A nanobody against a PIN family toxin

The starting design is a nanobody set against a largely helical surface of a putative PIN family toxin from Candidatus Curtissbacteria. All structures and effects on binding described here are computed, not measured.

Target sequence: MRVILDANIIIGFLLTKGYIISSIFDYWENNRFTLLISNDILDEYRFILDRLIELKMIDKYKANTLLRIINKKAVKINVASKFNASPDRKDNRYLECGKDGKANYLVTRDKGDLLFMKNFKYTKIISASELLEILKGLDYTG

Starting nanobody: QVQLVETGGGLVQPGGSLRLSCTASGFTLNGYLVTWYRQAPGKQRELVAVIIVDVGKTNYTDSVRGRFTISRDNTKNMVYLQMNSLKPEDTAVYYCNVDTRRSWGQGTQVTVSS

The two are predicted to dock like this:
């Protein structure tokens, strides 16, 4: 199972460590799904985390440690596709990686453009709670 | 396409209160940082307050801590800056932004004078 995580999921893990997001990261740690990244996605993660460090909202060591683990363990996709499917241009980076990386799921909290799409090509766009239900092997269809 | 609009500024006496609003159109604020800045005449634009909208975590510059409160209303796609105990030095144009890589709006003028 091939999964892309929106930056807001990464932020949620570092800041709140709620049950749902912590459980998703436990499944990833245990190789129950493959995390996909691209250069554009990693750059977005770095930009957002650097802003939070500058604003003194997150611990620099924890943020840099997570980025290092992601860069080492995640599967990097060489993105060639370009889309204009979302009016928010940064959202298109996730869709491009999803298409070229053959992602099963794109996980986000964005209730605007991305979650309304529900699907893009063969990638399902879902919430963190929907991913957790899938990982538990539940019969929910979301 | 993405637009943020600042409202709620005005003229107020020292010790007074104002509530500024930052309204988003064309996207949802959930999943963004929203930051209030201010710029007084002849001064550099400075940070006032920040909120991580989806988790509600906040921070403030020291000069406003305890007097200003940043908050959100996800149902209205808005962020607020409640300004209490206003001082003449709070006089400025106030701006909100989600990403400093984007263009700045017109802002809203706050004037604190006796």
């Amino acid at each position: 199972m091939r999964v892309i995580l929106d930056a807001n999921i990464i932020i949620g893990f570092l800041l709140t460590k709620g049950y749902i997001i912590s459980s998703i990261f436990d499944y990833w740690e245990n190789n129950r799904f493959t995390l996909l990244i691209s250069n554009d996605i990693l750059d977005e993660y770095r930009f957002i985390l650097d802003r939070l460090i500058e604003l003194k909202m997150i611990d620099k060591y924890k943020a840099n440690t997570l980025l290092r683990i992601i860069n080492k363990k995640a599967v990097k996709i060489n993105v060639a596709s370009k889309f204009n499917a979302s009016p928010d241009r940064k959202d298109n980076r996730y869709l491009e990686c999803g298409k070229d990386g053959k992602a099963n799921y794109l996980v986000t909290r964005d209730k605007g453009d991305l979650l309304f799409m529900k699907n893009f090509k063969y990638t399902k766009i879902i919430s963190a709670s929907e991913l957790l239900e899938i990982l538990k092997g539940l019969d929910y269809t979301g | 396409q993405v637009q943020l609009v600042e409202t709620g500024g005005g003229l107020v006496q020292p010790g007074g209160s104002l509530r500024l609003s930052c309204t988003a159109s064309g996207f949802t604020l959930n999943g963004y940082l929203v930051t209030w800045y201010r710029q007084a005449p002849g001064k550099q634009r400075e940070l006032v307050a920040v909120i991580i909208v989806d988790v509600g975590k906040t921070n403030y510059t020291d000069s406003v801590r305890g007097r200003f409160t940043i908050s959100r209303d996800n149902t209205k796609n808005m962020v607020y800056l409640q300004m209490n105990s206003l001082k003449p030095e709070d006089t400025a144009v106030y701006y909100c932004n989600v990403d400093t890589r984007r263009s700045w709006g017109q802002g809203t003028q706050v004037t604190v004078s006796s």

Numbering runs sequentially along each chain, not by an antibody scheme. The nanobody's Leu33 in CDR1, framework Leu47, and Val50, Ile52 and Val55 in CDR2 cover a mostly hydrophobic patch formed by target Leu15, Thr16, Leu52, Leu55 and Met57. Around it, the nanobody's Tyr32 hydrogen-bonds to target Asp88, its Tyr37 to target Arg51, and its Asp54 forms a salt bridge with target Arg109. Each step mutates the reference, meaning the best design so far, and is compared with it.

What does G26K do in CDR1? The modelled interface improves, and Lys26 enters the reference. The glycine only grazes target Asp113 and the lysine only grazes target Pro87, so direct contacts do not explain the gain.

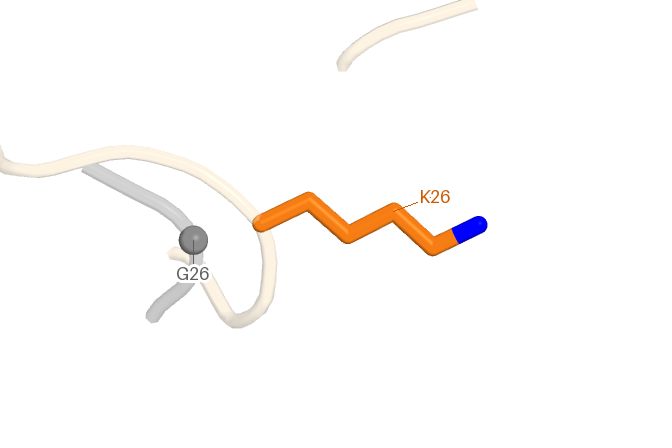
G26K has no target residue near enough to draw; close-ups show old side chains in gray, new ones in orange and target residues in blue. Throughout, dashed lines are the polar contacts of just the one model drawn; some don't hold up in repeat predictions, and the text doesn't count them.

How does D54A in CDR2 fare? The modelled interface is about as good as before, and the reference stays. The aspartate packs against target Arg109 and forms a salt bridge with it, whereas alanine hardly reaches it. That charge pair appears dispensable.

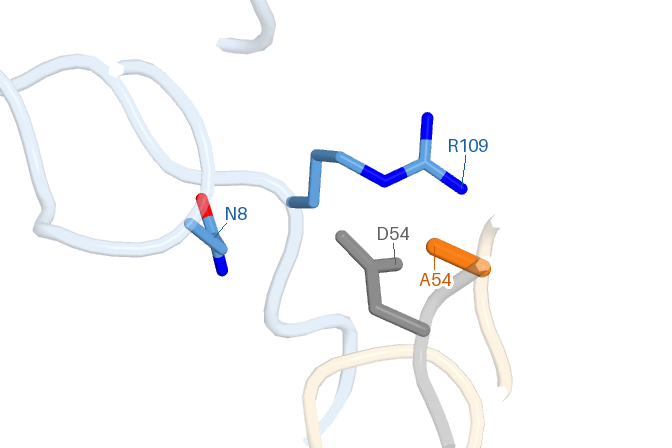
D54A beside target Asn8 and Arg109.

What follows from V55Y, one position along? This design is expected to be a stronger binder and becomes the reference. Valine here only brushes target Arg109. Tyrosine lies against target Ile11, Gly12, Leu15 and Arg109 and hydrogen-bonds to the backbone of Asn8 and Gly12. A ring tipped with a hydroxyl plausibly suits a helix face where glycine leaves room and the backbone is accessible. The nanobody's Asp54 also trades its salt bridge for hydrogen bonds to target Asn8 and Arg109.

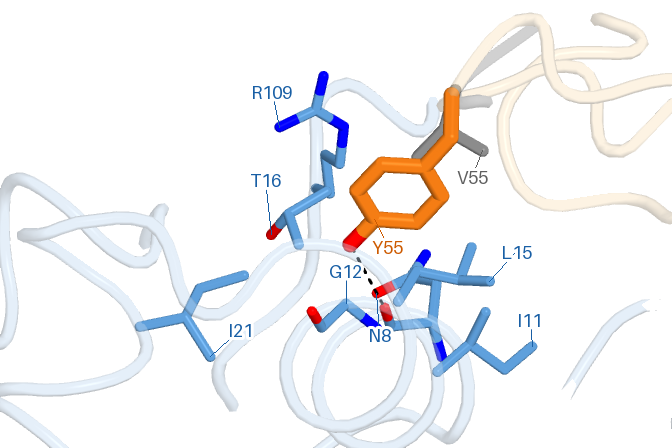
V55Y among target Asn8, Ile11, Gly12, Leu15 and Arg109.

What happens when Y32H and L33G in CDR1 join R101Y in CDR3? The modelled interface deteriorates, and none is kept. His32 preserves the hydrogen bond to target Asp88, but Gly33 has no side chain to replace leucine's packing on target Leu52. Position 101 gives up a salt bridge with target Glu44 for packing and hydrogen bonds at Asp88 and Arg89. Either loss could matter, and this step cannot separate them.

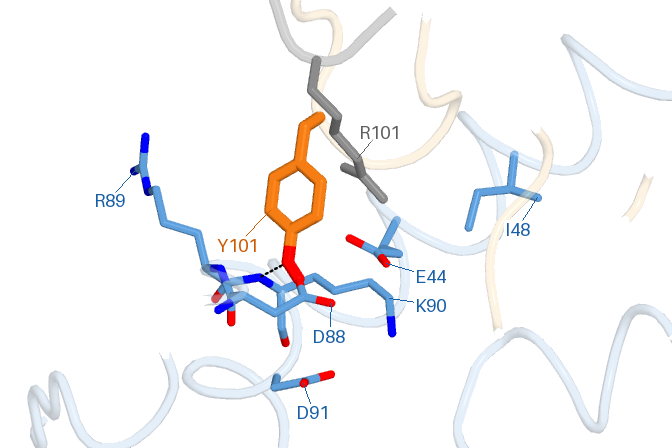
R101Y near target Glu44, Asp88 and Arg89.

What is the effect of Y55I in CDR2? A weaker binder is expected, so tyrosine stays. Isoleucine rests on target Leu15 and Thr16 but cannot make the hydrogen bonds to the target's backbone. The nanobody's Asp54 returns to its salt bridge with target Arg109, which evidently does not compensate in this setting.

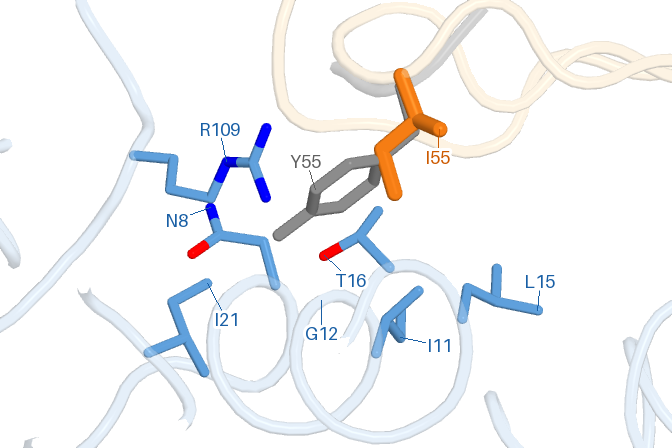
Y55I among target Asn8, Gly12, Leu15 and Thr16.

How do Y32R in CDR1 and D54S in CDR2 work together? The modelled interface improves, and both are carried forward. Where tyrosine hydrogen-bonds to target Asp88, arginine forms salt bridges with Asp88, Asp91 and Asp113. This acidic cluster seems to welcome a positive charge despite the nearby target Lys90 and Lys111. Ser54 keeps a hydrogen bond to target Asn8 and adds one to Asp110, while the nanobody's Phe27 and Thr28 engage target Asp113. The credit belongs to the pair.

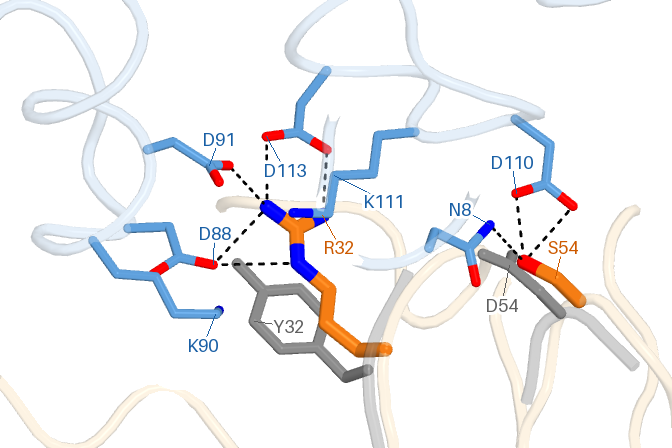
Y32R and D54S with target Asn8, Asp88, Asp91, Asp110 and Asp113.

What comes of K57S in CDR2 with D99E in CDR3? The variant is expected to be a weaker binder and is set aside. Lysine's long chain lies on target Leu15 and Met57, which serine scarcely reaches. Asp99 only skims target Phe47, and glutamate finds no lasting partner. CDR1 also loses contacts with target Gly112 and Asp113, so the cost cannot be pinned on either mutation.

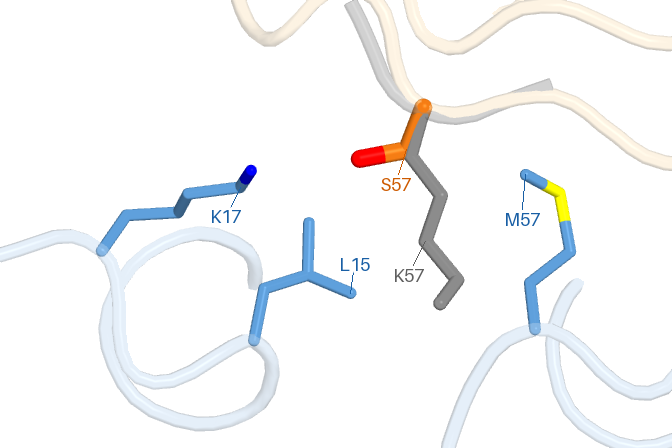
K57S near target Leu15, Lys17 and Met57.

How does the design respond to I52T in CDR2? The modelled interface deteriorates sharply, and the reference is unchanged. Isoleucine sits against target Ile11, Leu52 and Met57, while threonine meets only Leu15. Placing a hydroxyl among these hydrophobic side chains is probably costly. Farther away, the nanobody's Thr28 loses its hydrogen bonds to target Asp113.

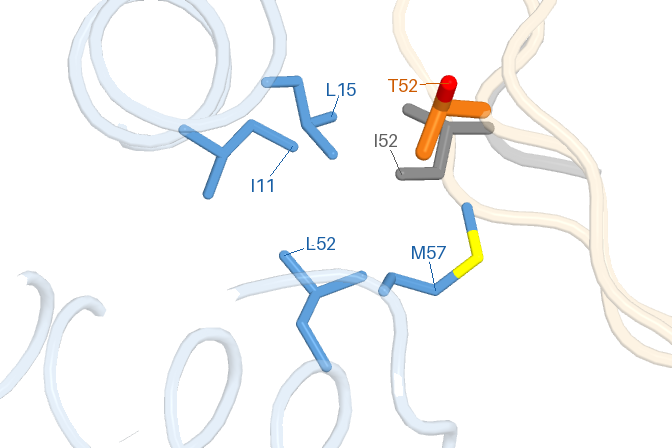
I52T among target Ile11, Leu15, Leu52 and Met57.

What does N30S bring to CDR1? The modelled interface holds roughly level, so asparagine remains. Both residues lie against target Asp110, and serine adds a hydrogen bond to its backbone. The nanobody's Thr100 gains another with target Arg51, a reminder that extra hydrogen bonds need not mean a better design.

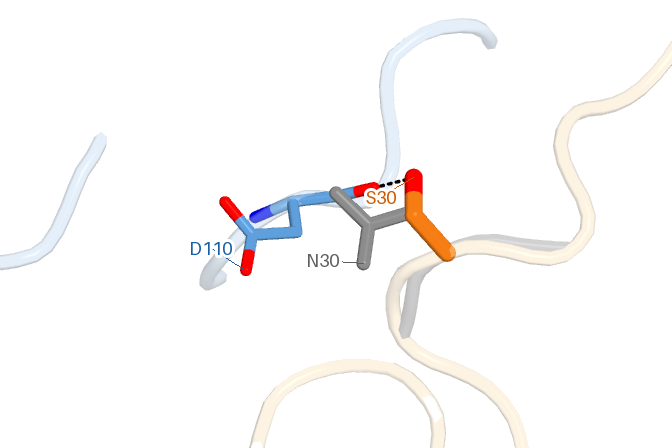
N30S beside target Asp110.

What do V50W and K57W do in CDR2? A much weaker binder is expected, and both are dropped. In the reference, Val50 rests on target Leu55 and Met57, and Lys57 on target Leu15 and Met57. The variant cannot be placed reliably on the target, so its contacts are unknown. The bulky rings may overcrowd the patch, though neither is tested alone.

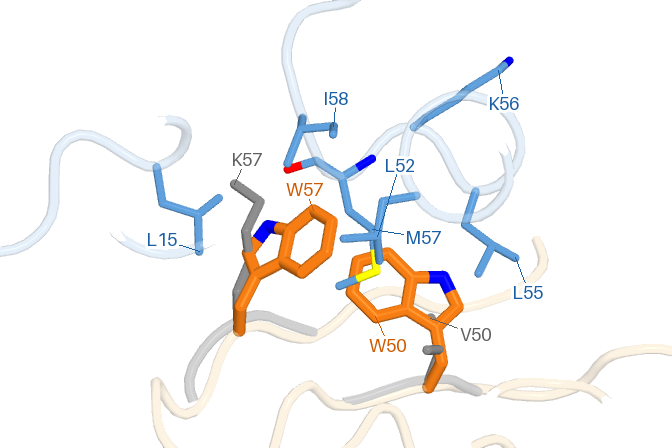
V50W and K57W, laid onto the earlier design's pose, near target Leu15, Leu55 and Met57.

What about I52V and T58Y in CDR2, together with T100S in CDR3? The modelled interface improves, and all three enter the reference. Val52 stays hydrophobic, keeping target Ile11 and exchanging Leu52 and Met57 for Leu15. Tyr58, like the threonine before it, only brushes target Met57. Ser100 settles against target Glu44 and Phe47, where threonine has just glancing contact with Phe47 and Arg51. The nanobody's Gly31 backbone gains a hydrogen bond to target Asn8, while its Tyr37 loses the one to target Arg51. No single mutation can be credited.

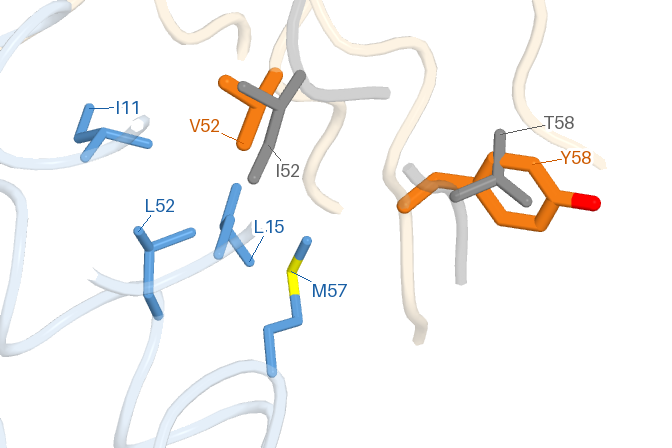
I52V and T58Y with target Ile11, Leu15, Leu52 and Met57.

What does D99H do in CDR3? The design is expected to be a far weaker binder, so aspartate stays. In this reference, Asp99 packs on target Ile48 and Lys90 and forms salt bridges with Lys90 and Lys111, although target Glu44, Asp88 and Asp91 are close. Histidine lies against target Phe47 and Arg51 instead. Losing the negative charge between the lysines is a likely cause.

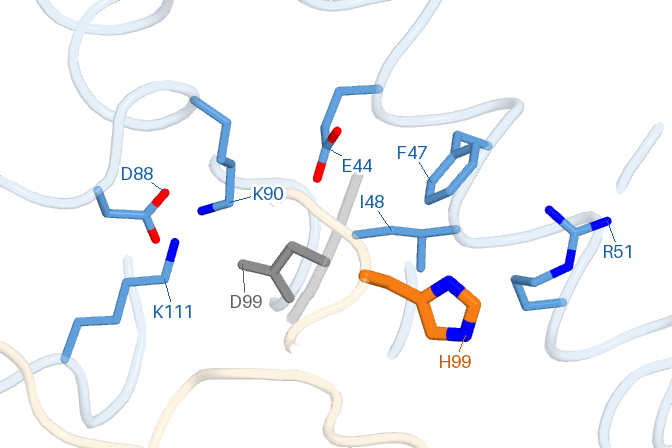
D99H near target Phe47, Arg51, Lys90 and Lys111.

How do L33I in CDR1 and Y55T in CDR2 fare? The modelled interface deteriorates, and neither is retained. Leu33 spans target Ile48, Arg51 and Leu52, whereas isoleucine meets Ile11 and Leu52. Thr55 only grazes target Thr16, giving up tyrosine's broad packing and its hydrogen bond to the target Asn8 backbone. New framework contacts with target Arg51 apparently fail to offset these changes.

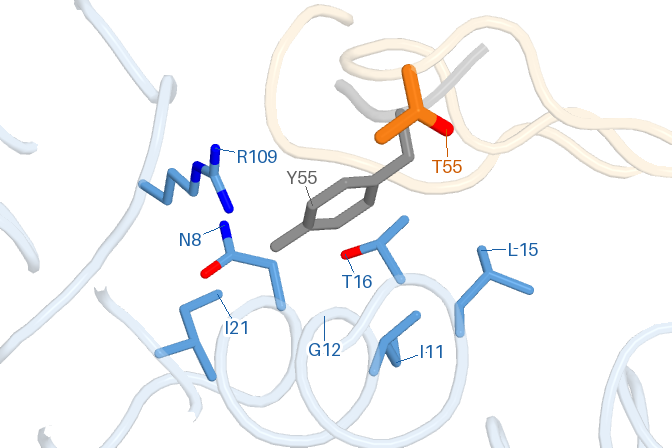
Y55T among target Asn8, Ile11, Gly12, Thr16 and Arg109.

What does Y55I do in the present reference? The modelled interface comes out about the same, and tyrosine is kept. Isoleucine retains only target Thr16, losing Ile11, Gly12, Arg109 and the hydrogen bond to Asn8. The contacts do not explain why this is tolerated now when it was costly earlier. The worth of a side chain evidently depends on the rest of the design.

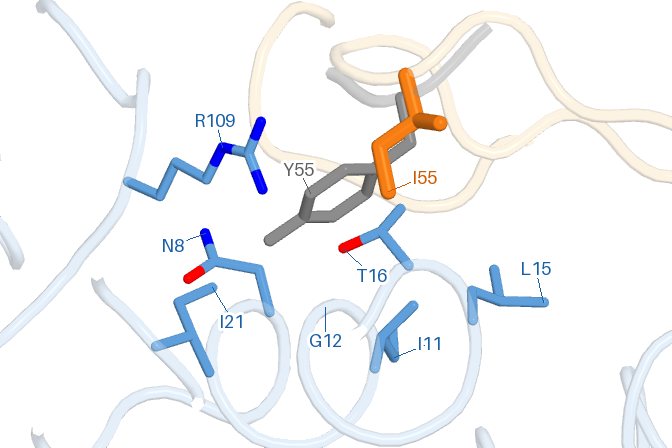
Y55I with target Asn8, Ile11, Gly12, Thr16 and Arg109.

What results from S54A in CDR2 with D99S and R101Y in CDR3? The modelled interface deteriorates greatly, and the reference stands. Ala54 loses the hydrogen bond to target Asp110, though its backbone bonds to target Arg109. Ser99 cannot form the salt bridges with target Lys90 and Lys111. Position 101 hardly meets the target as either residue. The result fits a need for Asp99, without isolating it.

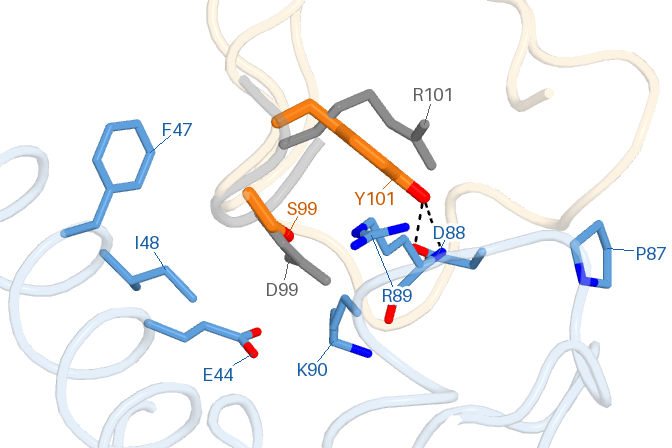
D99S and R101Y near target Glu44, Asp88, Arg89 and Lys90.

What is the effect of R32A in CDR1? A much weaker binder is expected, and arginine stays. Alanine makes no stable contact, so the salt bridges with target Asp88, Asp91 and Asp113 vanish. The nanobody's Thr28 and Asn30 also let go of target Asp113 and Asp110. This single mutation suggests that Arg32 anchors the surrounding loop.

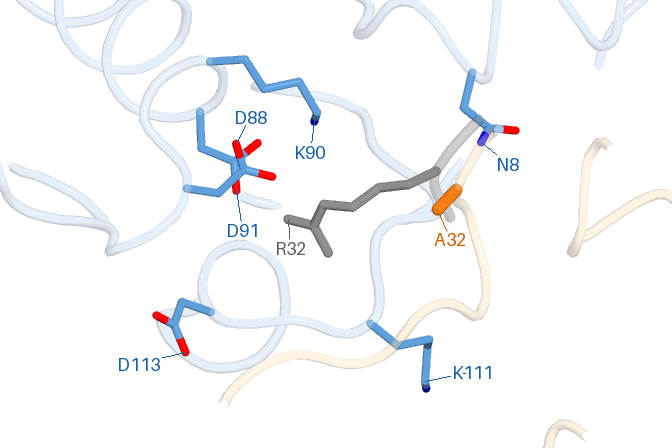
R32A with target Asp88, Asp91, Lys111 and Asp113.

How does Y55N in CDR2 compare? The modelled interface deteriorates, leaving the reference as it is. Asparagine just skims target Leu15 and Thr16, reproducing neither tyrosine's packing nor its hydrogen bond to target Asn8. Since isoleucine is tolerated in this same reference, a short polar side chain seems the poorer match for this surface.

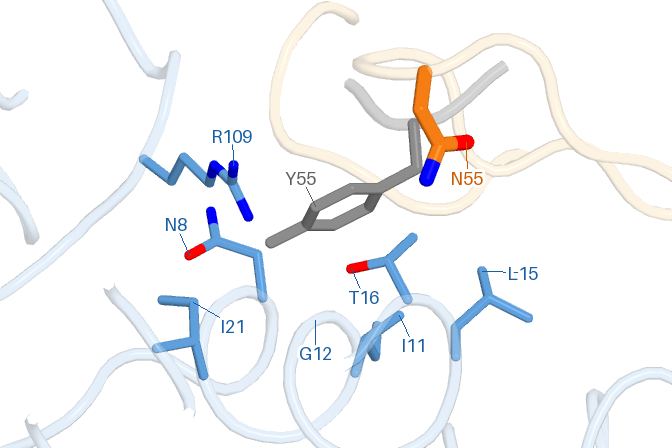
Y55N near target Asn8, Leu15 and Thr16.

What do T28I and L33S do in CDR1? The variant is expected to be a far weaker binder and is not kept. Ile28 retains the backbone hydrogen bond to target Asp113 and packs on Asp113 and Phe116, but lacks threonine's hydrogen-bonding hydroxyl. Ser33 only brushes target Ile48, giving up leucine's packing there and on Arg51 and Leu52. Both losses may contribute.

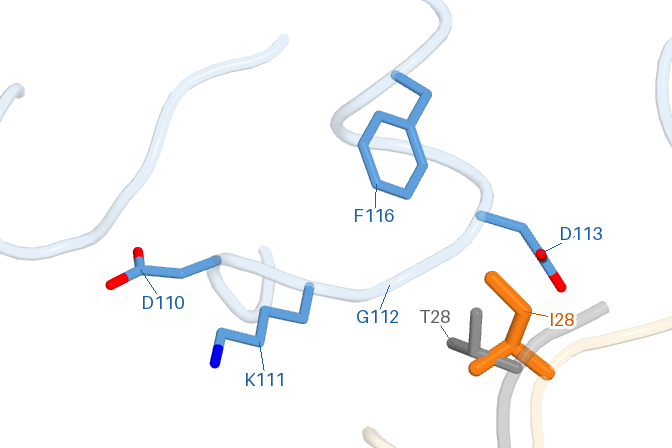
T28I near target Asp113 and Phe116.

The best design overall carries G26K, Y32R, I52V, D54S, V55Y, T58Y and T100S. It is expected to be a far stronger binder than the start, and its interface is predicted with confidence.

Final nanobody: QVQLVETGGGLVQPGGSLRLSCTASKFTLNGRLVTWYRQAPGKQRELVAVIVVSYGKYNYTDSVRGRFTISRDNTKNMVYLQMNSLKPEDTAVYYCNVDSRRSWGQGTQVTVSS

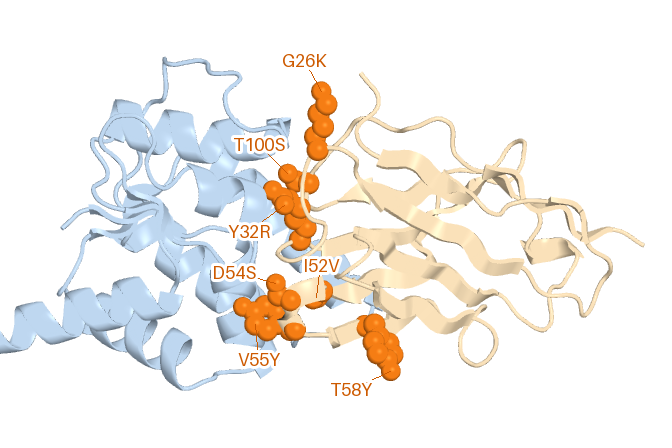
The whole final complex, with the target in pale blue, the nanobody in pale orange and side chains that differ from the start as orange spheres.

For this target, the predictions favor complementary charges beside a closely fitted hydrophobic patch. The nanobody's Arg32 should face target Asp88, Asp91 and Asp113, and its Asp99 should face target Lys90 and Lys111. Moderately sized hydrophobic residues suit the patch: Leu33 on target Ile48 and Leu52, Val50 on target Leu55 and Met57, and valine or isoleucine at nanobody position 52 on target Ile11. Tyrosine is the most consistent choice at nanobody position 55, along the target helix from Asn8 to Thr16, although isoleucine can match it in one setting. Thr28 and Ser54 supply hydrogen bonds to target Asp113 and Asp110, while a salt bridge to target Arg109 appears optional.

The predictions argue against removing the charge at nanobody position 32 or 99, and against small polar residues at 52 or 55. With less certainty, because the mutations come in combinations, they also discourage shrinking Leu33 or placing tryptophans at both 50 and 57.